Biochemist: The target is a PTS EIIB type-1 domain-containing protein from Helcococcus: MNTSDLTVSILEGLGGIENIQSMSNCKTRIRVEVNDIEKVNQADLKLIYGIIGVVPFGSQIQIILGQKTEEIAEVFFNKLKIKNGNK
The starting design is a 75-residue minibinder: DEEEKIQKVANDILDRLLKKVKGKGSAEVAAEFAEAEKEIIKSFEEQGLDEEKAEEVAEDLKELGEEMEEEIENQ

Here is the predicted structure of the unmutated complex.
Amino acid sequence: MNTSDLTVSILEGLGGIENIQSMSNCKTRIRVEVNDIEKVNQADLKLIYGIIGVVPFGSQIQIILGQKTEEIAEVFFNKLKIKNGNK
Amino acid sequence: DEEEKIQKVANDILDRLLKKVKGKGSAEVAAEFAEAEKEIIKSFEEQGLDEEKAEEVAEDLKELGEEMEEEIENQ
Repeated sequence: MNTSDLTVSILEGLGGIENIQSMSNCKTRIRVEVNDIEKVNQADLKLIYGIIGVVPFGSQIQIILGQKTEEIAEVFFNKLKIKNGNK
Repeated sequence: DEEEKIQKVANDILDRLLKKVKGKGSAEVAAEFAEAEKEIIKSFEEQGLDEEKAEEVAEDLKELGEEMEEEIENQ
């Protein structure tokens, strides 16, 4: 699964791009603030190839990706820019 | 394949860890994360999985635990 396909799968598990307020990352995890935590499918996220873990922090979901984190975060952030630019 | 086995082992341990720490204070969180880190190392060794990867996952858990402790202490 390439980075783009992986990112799309993560976005779907988070409830779609419209459910995402913001994103940040460290070296090993992405942190996603969501509008509606009940739209997040944690079980589906855990099944995505390369996801080490999924951790809810209130309205935030953290996804542990290990070494792929920065690549995924870049694609993820670019998709958020496109969404915000089209509003 | 080995990556899929690694993912299953790590997810399983993390899922159990998160249930144990839900609603707990920073001291309990620290203790439970320390146990999960050891469990990662032991499980990878027992299943013949890459030990360097096991140390990487354990370090990821350690960083996550420290972040969770800070969140609890700042509330």
Where do they meet?

Structural biologist: Binder helices 1 and 3 lie across target strands bearing hydrophobic Ile52, Val55, Phe57 and Ile64, and positively charged Arg29 and Arg31. Helix 1 also meets the target loop from Ile48 to Ile51. All structures and outcomes here are computed rather than measured, so real binding may differ.

Biochemist: What does Gln7Lys do in helix 1?

Structural biologist: This mutant is predicted to bind far more weakly than the start. Binder Gln7 hydrogen-bonds to the target backbone at Lys46, Ile48, Gly50 and Ile51, whereas with lysine the binder cannot be placed reliably. Lysine only donates hydrogen bonds, and its charge may suit this loop poorly.

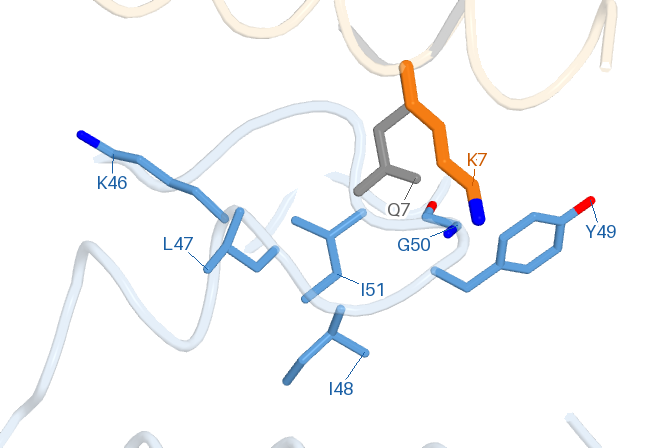
Gln7Lys is overlaid near target Lys46 through Ile51, with the old side chain gray, the new one orange and target residues blue. Only one of the repeated predictions is pictured each time, with dashes for its possible hydrogen bonds; the text goes by what most predictions agree on, which may be fewer bonds.

Biochemist: And Leu64Lys, in helix 3?

Structural biologist: It is expected to be a much weaker binder. Binder Leu64 rests against target Arg29 and Val55; the mutant has no dependable docking position. A positive charge between an arginine and a hydrophobic surface is probably costly.

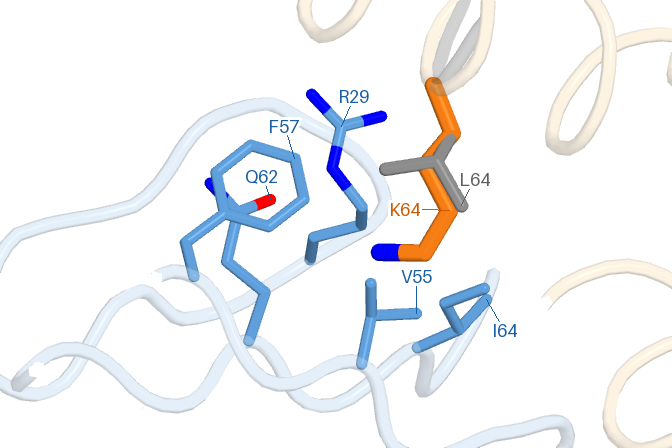
Leu64Lys is overlaid near target Arg29 and Val55.

Biochemist: What about Asp60Thr, a turn away?

Structural biologist: It is about level by the score, so the start remains the running best. Aspartate touches target Thr28 and Ile64, while threonine touches Gly66. Contacts gained and lost elsewhere may balance out.

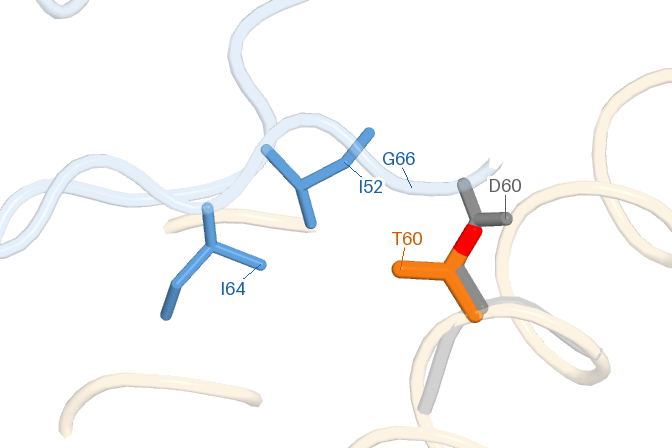
Asp60Thr is shown with target Ile52, Ile64 and Gly66.

Biochemist: How does Glu37Gln/Leu64Ile/Glu73Asp fare?

Structural biologist: It is predicted to bind much more tightly and becomes the running best. Isoleucine keeps leucine's contacts with target Arg29 and Val55 and adds the target's own Ile64, while binder Asp60 gains a salt bridge to target Arg29. Binder positions 37 and 73 make no lasting contact before or after. Better packing by the beta-branched isoleucine is plausible, but no mutation is isolated here.

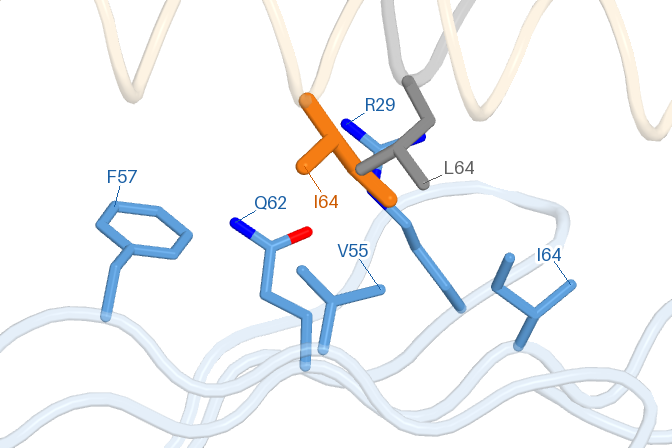
Leu64Ile is shown with target Arg29, Val55 and Ile64.

Biochemist: What happens with Asn11His in helix 1?

Structural biologist: This one is expected to be a stronger binder and is carried forward. Asparagine only grazes target Lys46, Ile51, Ile52 and Gly53. Histidine lies against them and hydrogen-bonds to the backbone of Lys46, Ile51 and Ile52, so its polar ring seems to fill a gap.

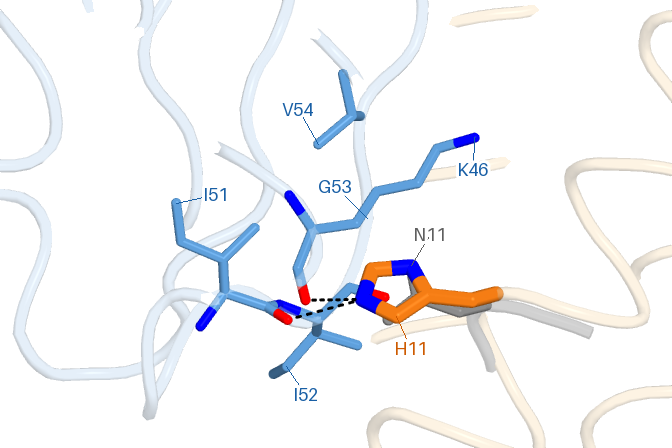
Asn11His is shown with target Lys46 and Ile51 through Val54.

Biochemist: And Glu56Leu in helix 3?

Structural biologist: Predicted binding hardly changes, and the running best stays. Glutamate only brushes target Thr28 and Gln67 here, and leucine finds no steady partner, so little seems at stake.

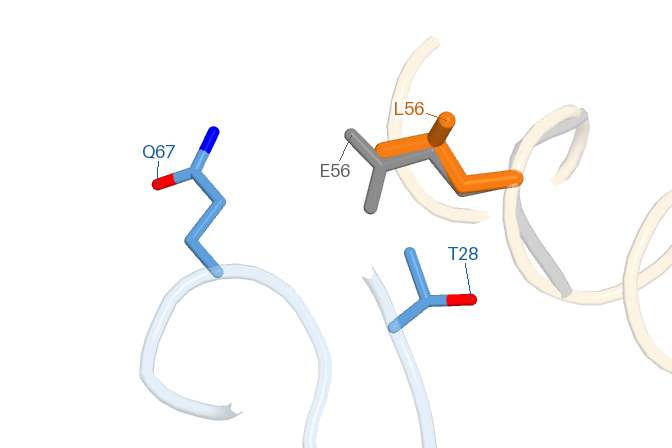
Glu56Leu is shown with target Thr28 and Gln67.

Biochemist: What does the charge reversal Glu71Lys do?

Structural biologist: The mutant is superior by the score and becomes the running best. Glutamate, late in helix 3, has no stable contact in this background. Lysine lies against target Phe57 and hydrogen-bonds to Gln60, and binder Ile72 also reaches that ring. Lysine's hydrocarbon stem and polar tip appear to suit this mixed surface.

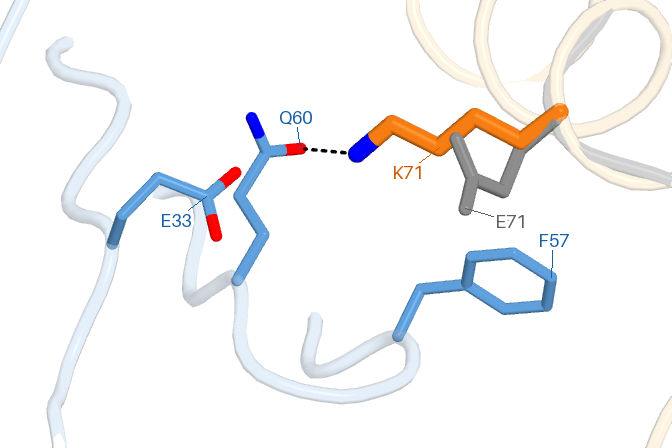
Glu71Lys is shown with target Glu33, Phe57 and Gln60.

Biochemist: What about His11Trp/Leu18Val/Met68Tyr?

Structural biologist: It is predicted to bind far more weakly and is dropped. Tryptophan covers more surface but loses histidine's backbone bonds to target Lys46 and Ile52. Valine keeps target Val55 and adds Pro56; tyrosine keeps Phe57 and adds Val55 and Pro56. Binder Lys71 loses its bond to target Gln60. Lost hydrogen bonds may outweigh the extra packing, though no single mutation can be blamed.

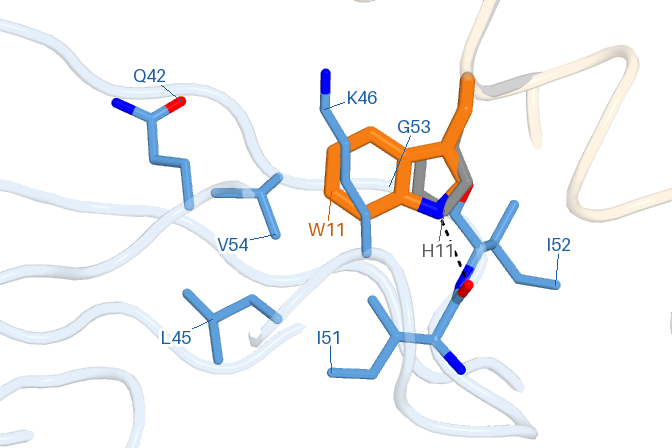
His11Trp is shown with target Leu45, Lys46 and Ile51 through Val54.

Biochemist: And Glu3Asp/Met68Ser/Gln75Val?

Structural biologist: That mutant is far inferior by the score. Aspartate keeps the contact with target Tyr49 and adds a hydrogen bond. Serine scarcely reaches target Phe57, where methionine packs, and valine loses the terminal glutamine's faint touch on that ring. Binder Lys71 again loses its hydrogen bond. Uncovering target Phe57 is one possible cause.

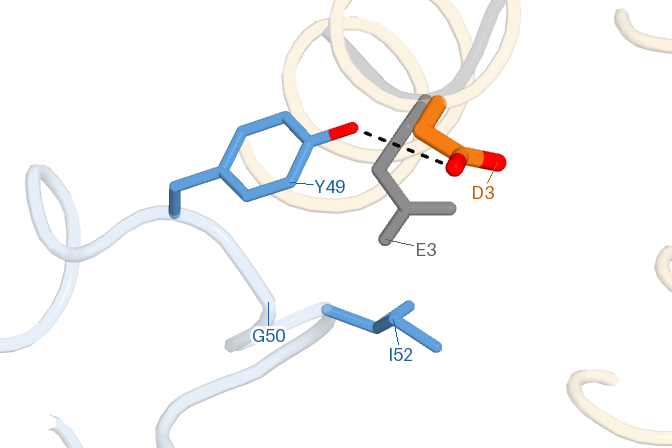
Glu3Asp is shown with target Tyr49, Gly50 and Ile52.

Biochemist: How does Gln7Ser compare?

Structural biologist: It is expected to bind about equally well, so glutamine stays. Serine keeps the backbone bond to target Ile51 but not those to Ile48 and Gly50, while binder Asp1 gains contact with target Tyr49. A small, neutral polar residue apparently suffices.

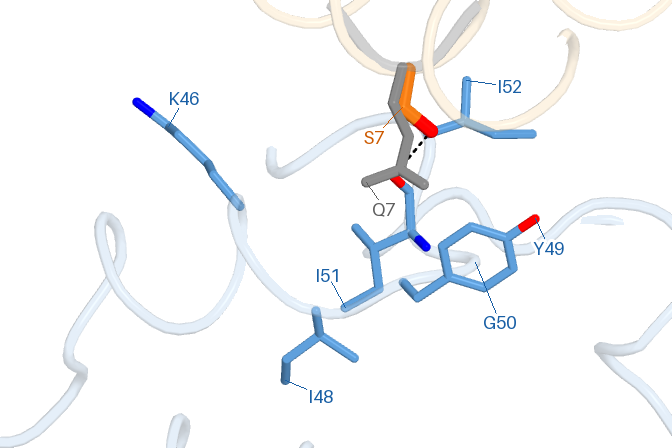
Gln7Ser is shown with target Ile48, Gly50 and Ile51.

Biochemist: What of Leu61Tyr in helix 3?

Structural biologist: It is expected to be a weaker binder. Tyrosine presses against target Ile64, which leucine only skims, and binder Lys71 gains a salt bridge to target Glu33. However, binder His11 loses its backbone bond to target Ile52, perhaps because the larger ring shifts helix 1.

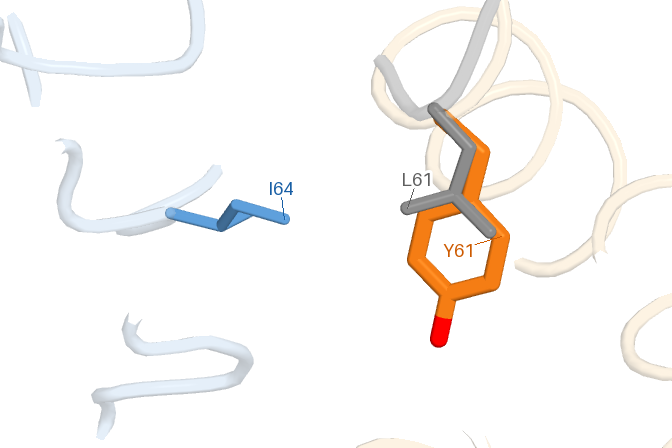
Leu61Tyr is shown with target Ile64.

Biochemist: And Glu56Met?

Structural biologist: By the score it is essentially unchanged, and it is not kept. Glutamate now touches target Thr28 and hydrogen-bonds to Gln67; methionine touches Thr28 and Gly66. Together with the leucine mutant, this suggests a tolerant position.

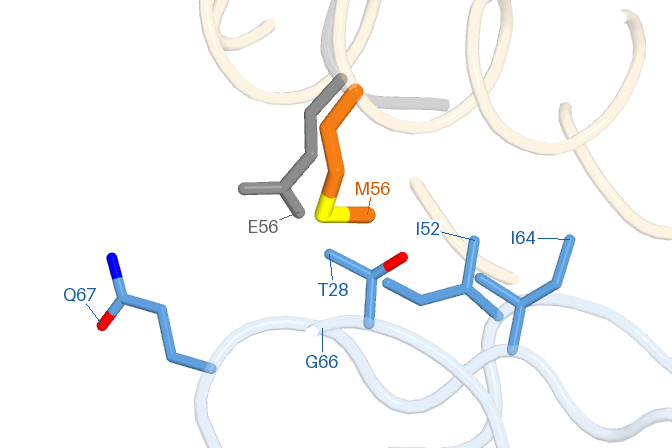
Glu56Met is shown with target Thr28, Gly66 and Gln67.

Biochemist: What does Lys53Glu/Ile64Leu/Lys71Glu do?

Structural biologist: It is predicted to bind much more weakly. Binder position 53 stays at the fringe of the interface. Leucine keeps target Val55 but loses Arg29 and Ile64, and binder Glu71 keeps target Phe57 without the bond to Gln60. Binder Glu56 and Ile72 also lose contacts. Undoing earlier mutations probably contributes, though their shares are unknown.

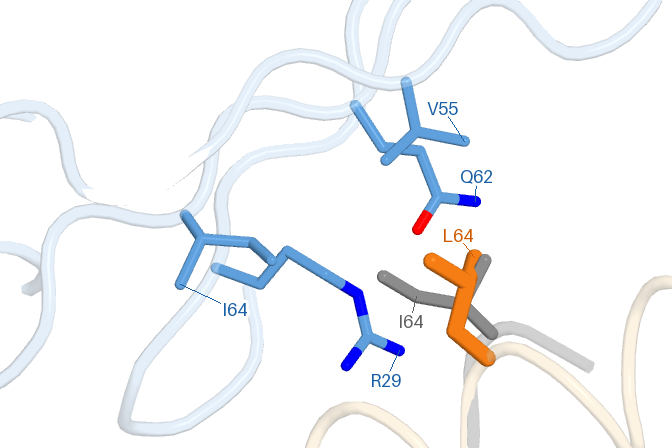
Ile64Leu is shown with target Arg29, Val55 and Ile64.

Biochemist: And Val57Phe/Ile64Leu/Met68Ala, also in helix 3?

Structural biologist: This mutant is inferior by the score. Phenylalanine keeps valine's contact with target Ile52 and adds Ile64. Leucine trades target Val55 and Ile64 for Phe57 and Gln62. Alanine still touches target Phe57, but binder Ile72 no longer does, and binder Lys71 loses its hydrogen bond. The helix may sit less snugly overall.

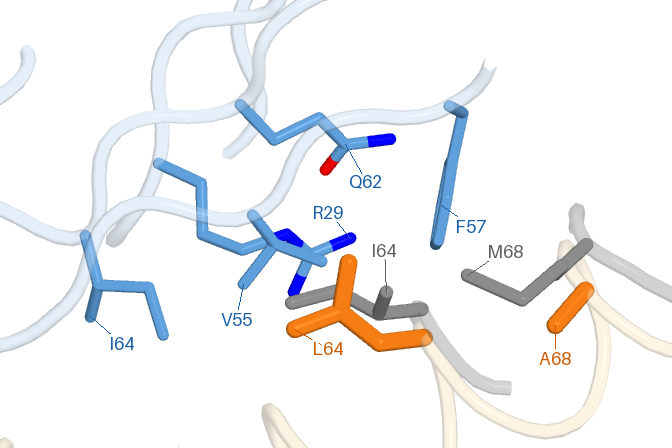
Ile64Leu/Met68Ala is shown with target Arg29, Val55, Phe57 and Gln62.

Biochemist: What about Glu3Ile, early in helix 1?

Structural biologist: Predicted binding is much the same, and the running best stands. Either side chain lies against target Tyr49, so the charge seems dispensable. New contacts from binder Asp1, Ile6 and Gln7 bring no evident benefit.

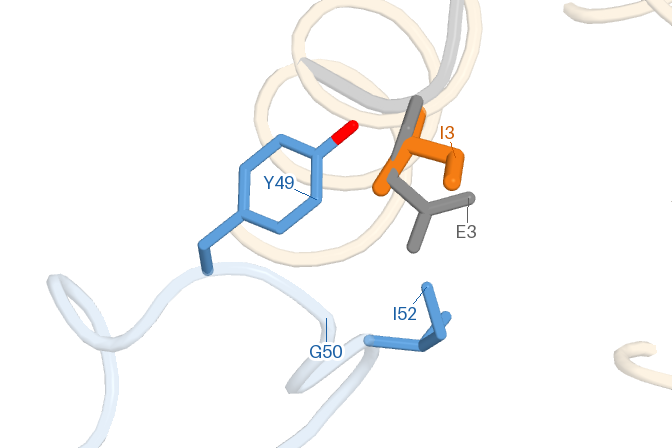
Glu3Ile is shown with target Tyr49, Gly50 and Ile52.

Biochemist: How does Glu3Arg/Leu61Ala/Met68Leu fare?

Structural biologist: It is expected to be a far weaker binder. The original residues meet target Tyr49, Ile64 (lightly) and Phe57, respectively. The mutant yields no trustworthy complex, so contacts cannot show which mutation matters.

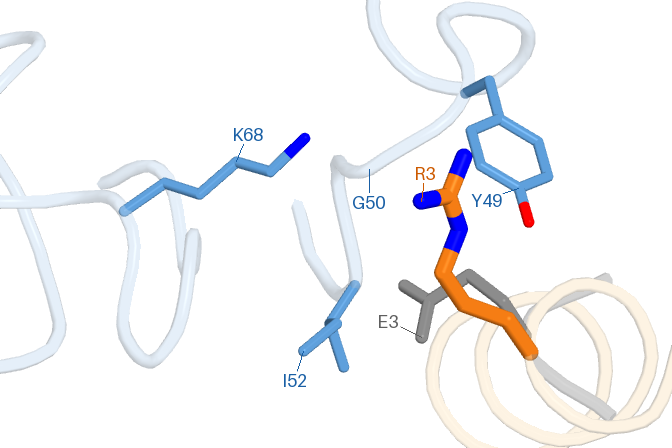
Glu3Arg is overlaid near target Tyr49, Gly50, Ile52 and Lys68.

Biochemist: And Glu67Lys in helix 3?

Structural biologist: It is predicted to bind far more weakly. Glutamate forms salt bridges with target Arg29 and Arg31 and hydrogen-bonds to Gln62. Lysine loses all of these and merely grazes target Phe57, probably repelled by the arginines. Binder Lys71 and Ile72 lose contacts too.

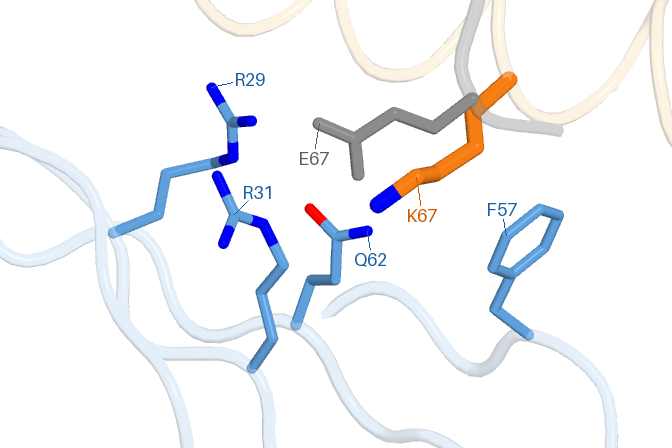
Glu67Lys is shown with target Arg29, Arg31, Phe57 and Gln62.

Biochemist: Which design is best overall?

Structural biologist: Asn11His/Glu37Gln/Leu64Ile/Glu71Lys/Glu73Asp is far superior to the start by the score, with a confidently predicted interface. Its sequence is: DEEEKIQKVAHDILDRLLKKVKGKGSAEVAAEFAEAQKEIIKSFEEQGLDEEKAEEVAEDLKEIGEEMEEKIDNQ

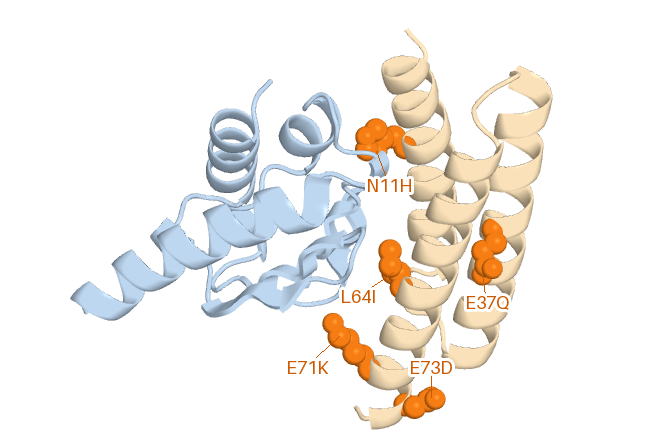
The whole complex shows the target in pale blue and the binder in pale orange, with side chains that differ from the start as orange spheres.

Biochemist: So what does this target want from a binder?

Structural biologist: In helix 1, the predictions favor side chains that hydrogen-bond to the target backbone around Ile51: glutamine or serine at 7, and histidine at 11. Nearby, binder Leu14 and Leu18 cover target Val55, and binder Asp15 pairs with target Lys46.

In helix 3, they favor glutamate at 67 facing target Arg29 and Arg31, and lysine at 71 reaching target Phe57 and Gln60. Hydrophobic isoleucine at 64 and methionine at 68 also look preferable, although that evidence comes from combined mutations. Binder positions 3, 56 and 60 tolerate the single mutations tried.

They disfavor lysine at binder positions 7, 64 and 67, and tyrosine at 61. Extra contact alone is a poor guide, since the mutants adding tryptophan, tyrosine or phenylalanine all lose existing hydrogen bonds and are predicted to bind more weakly.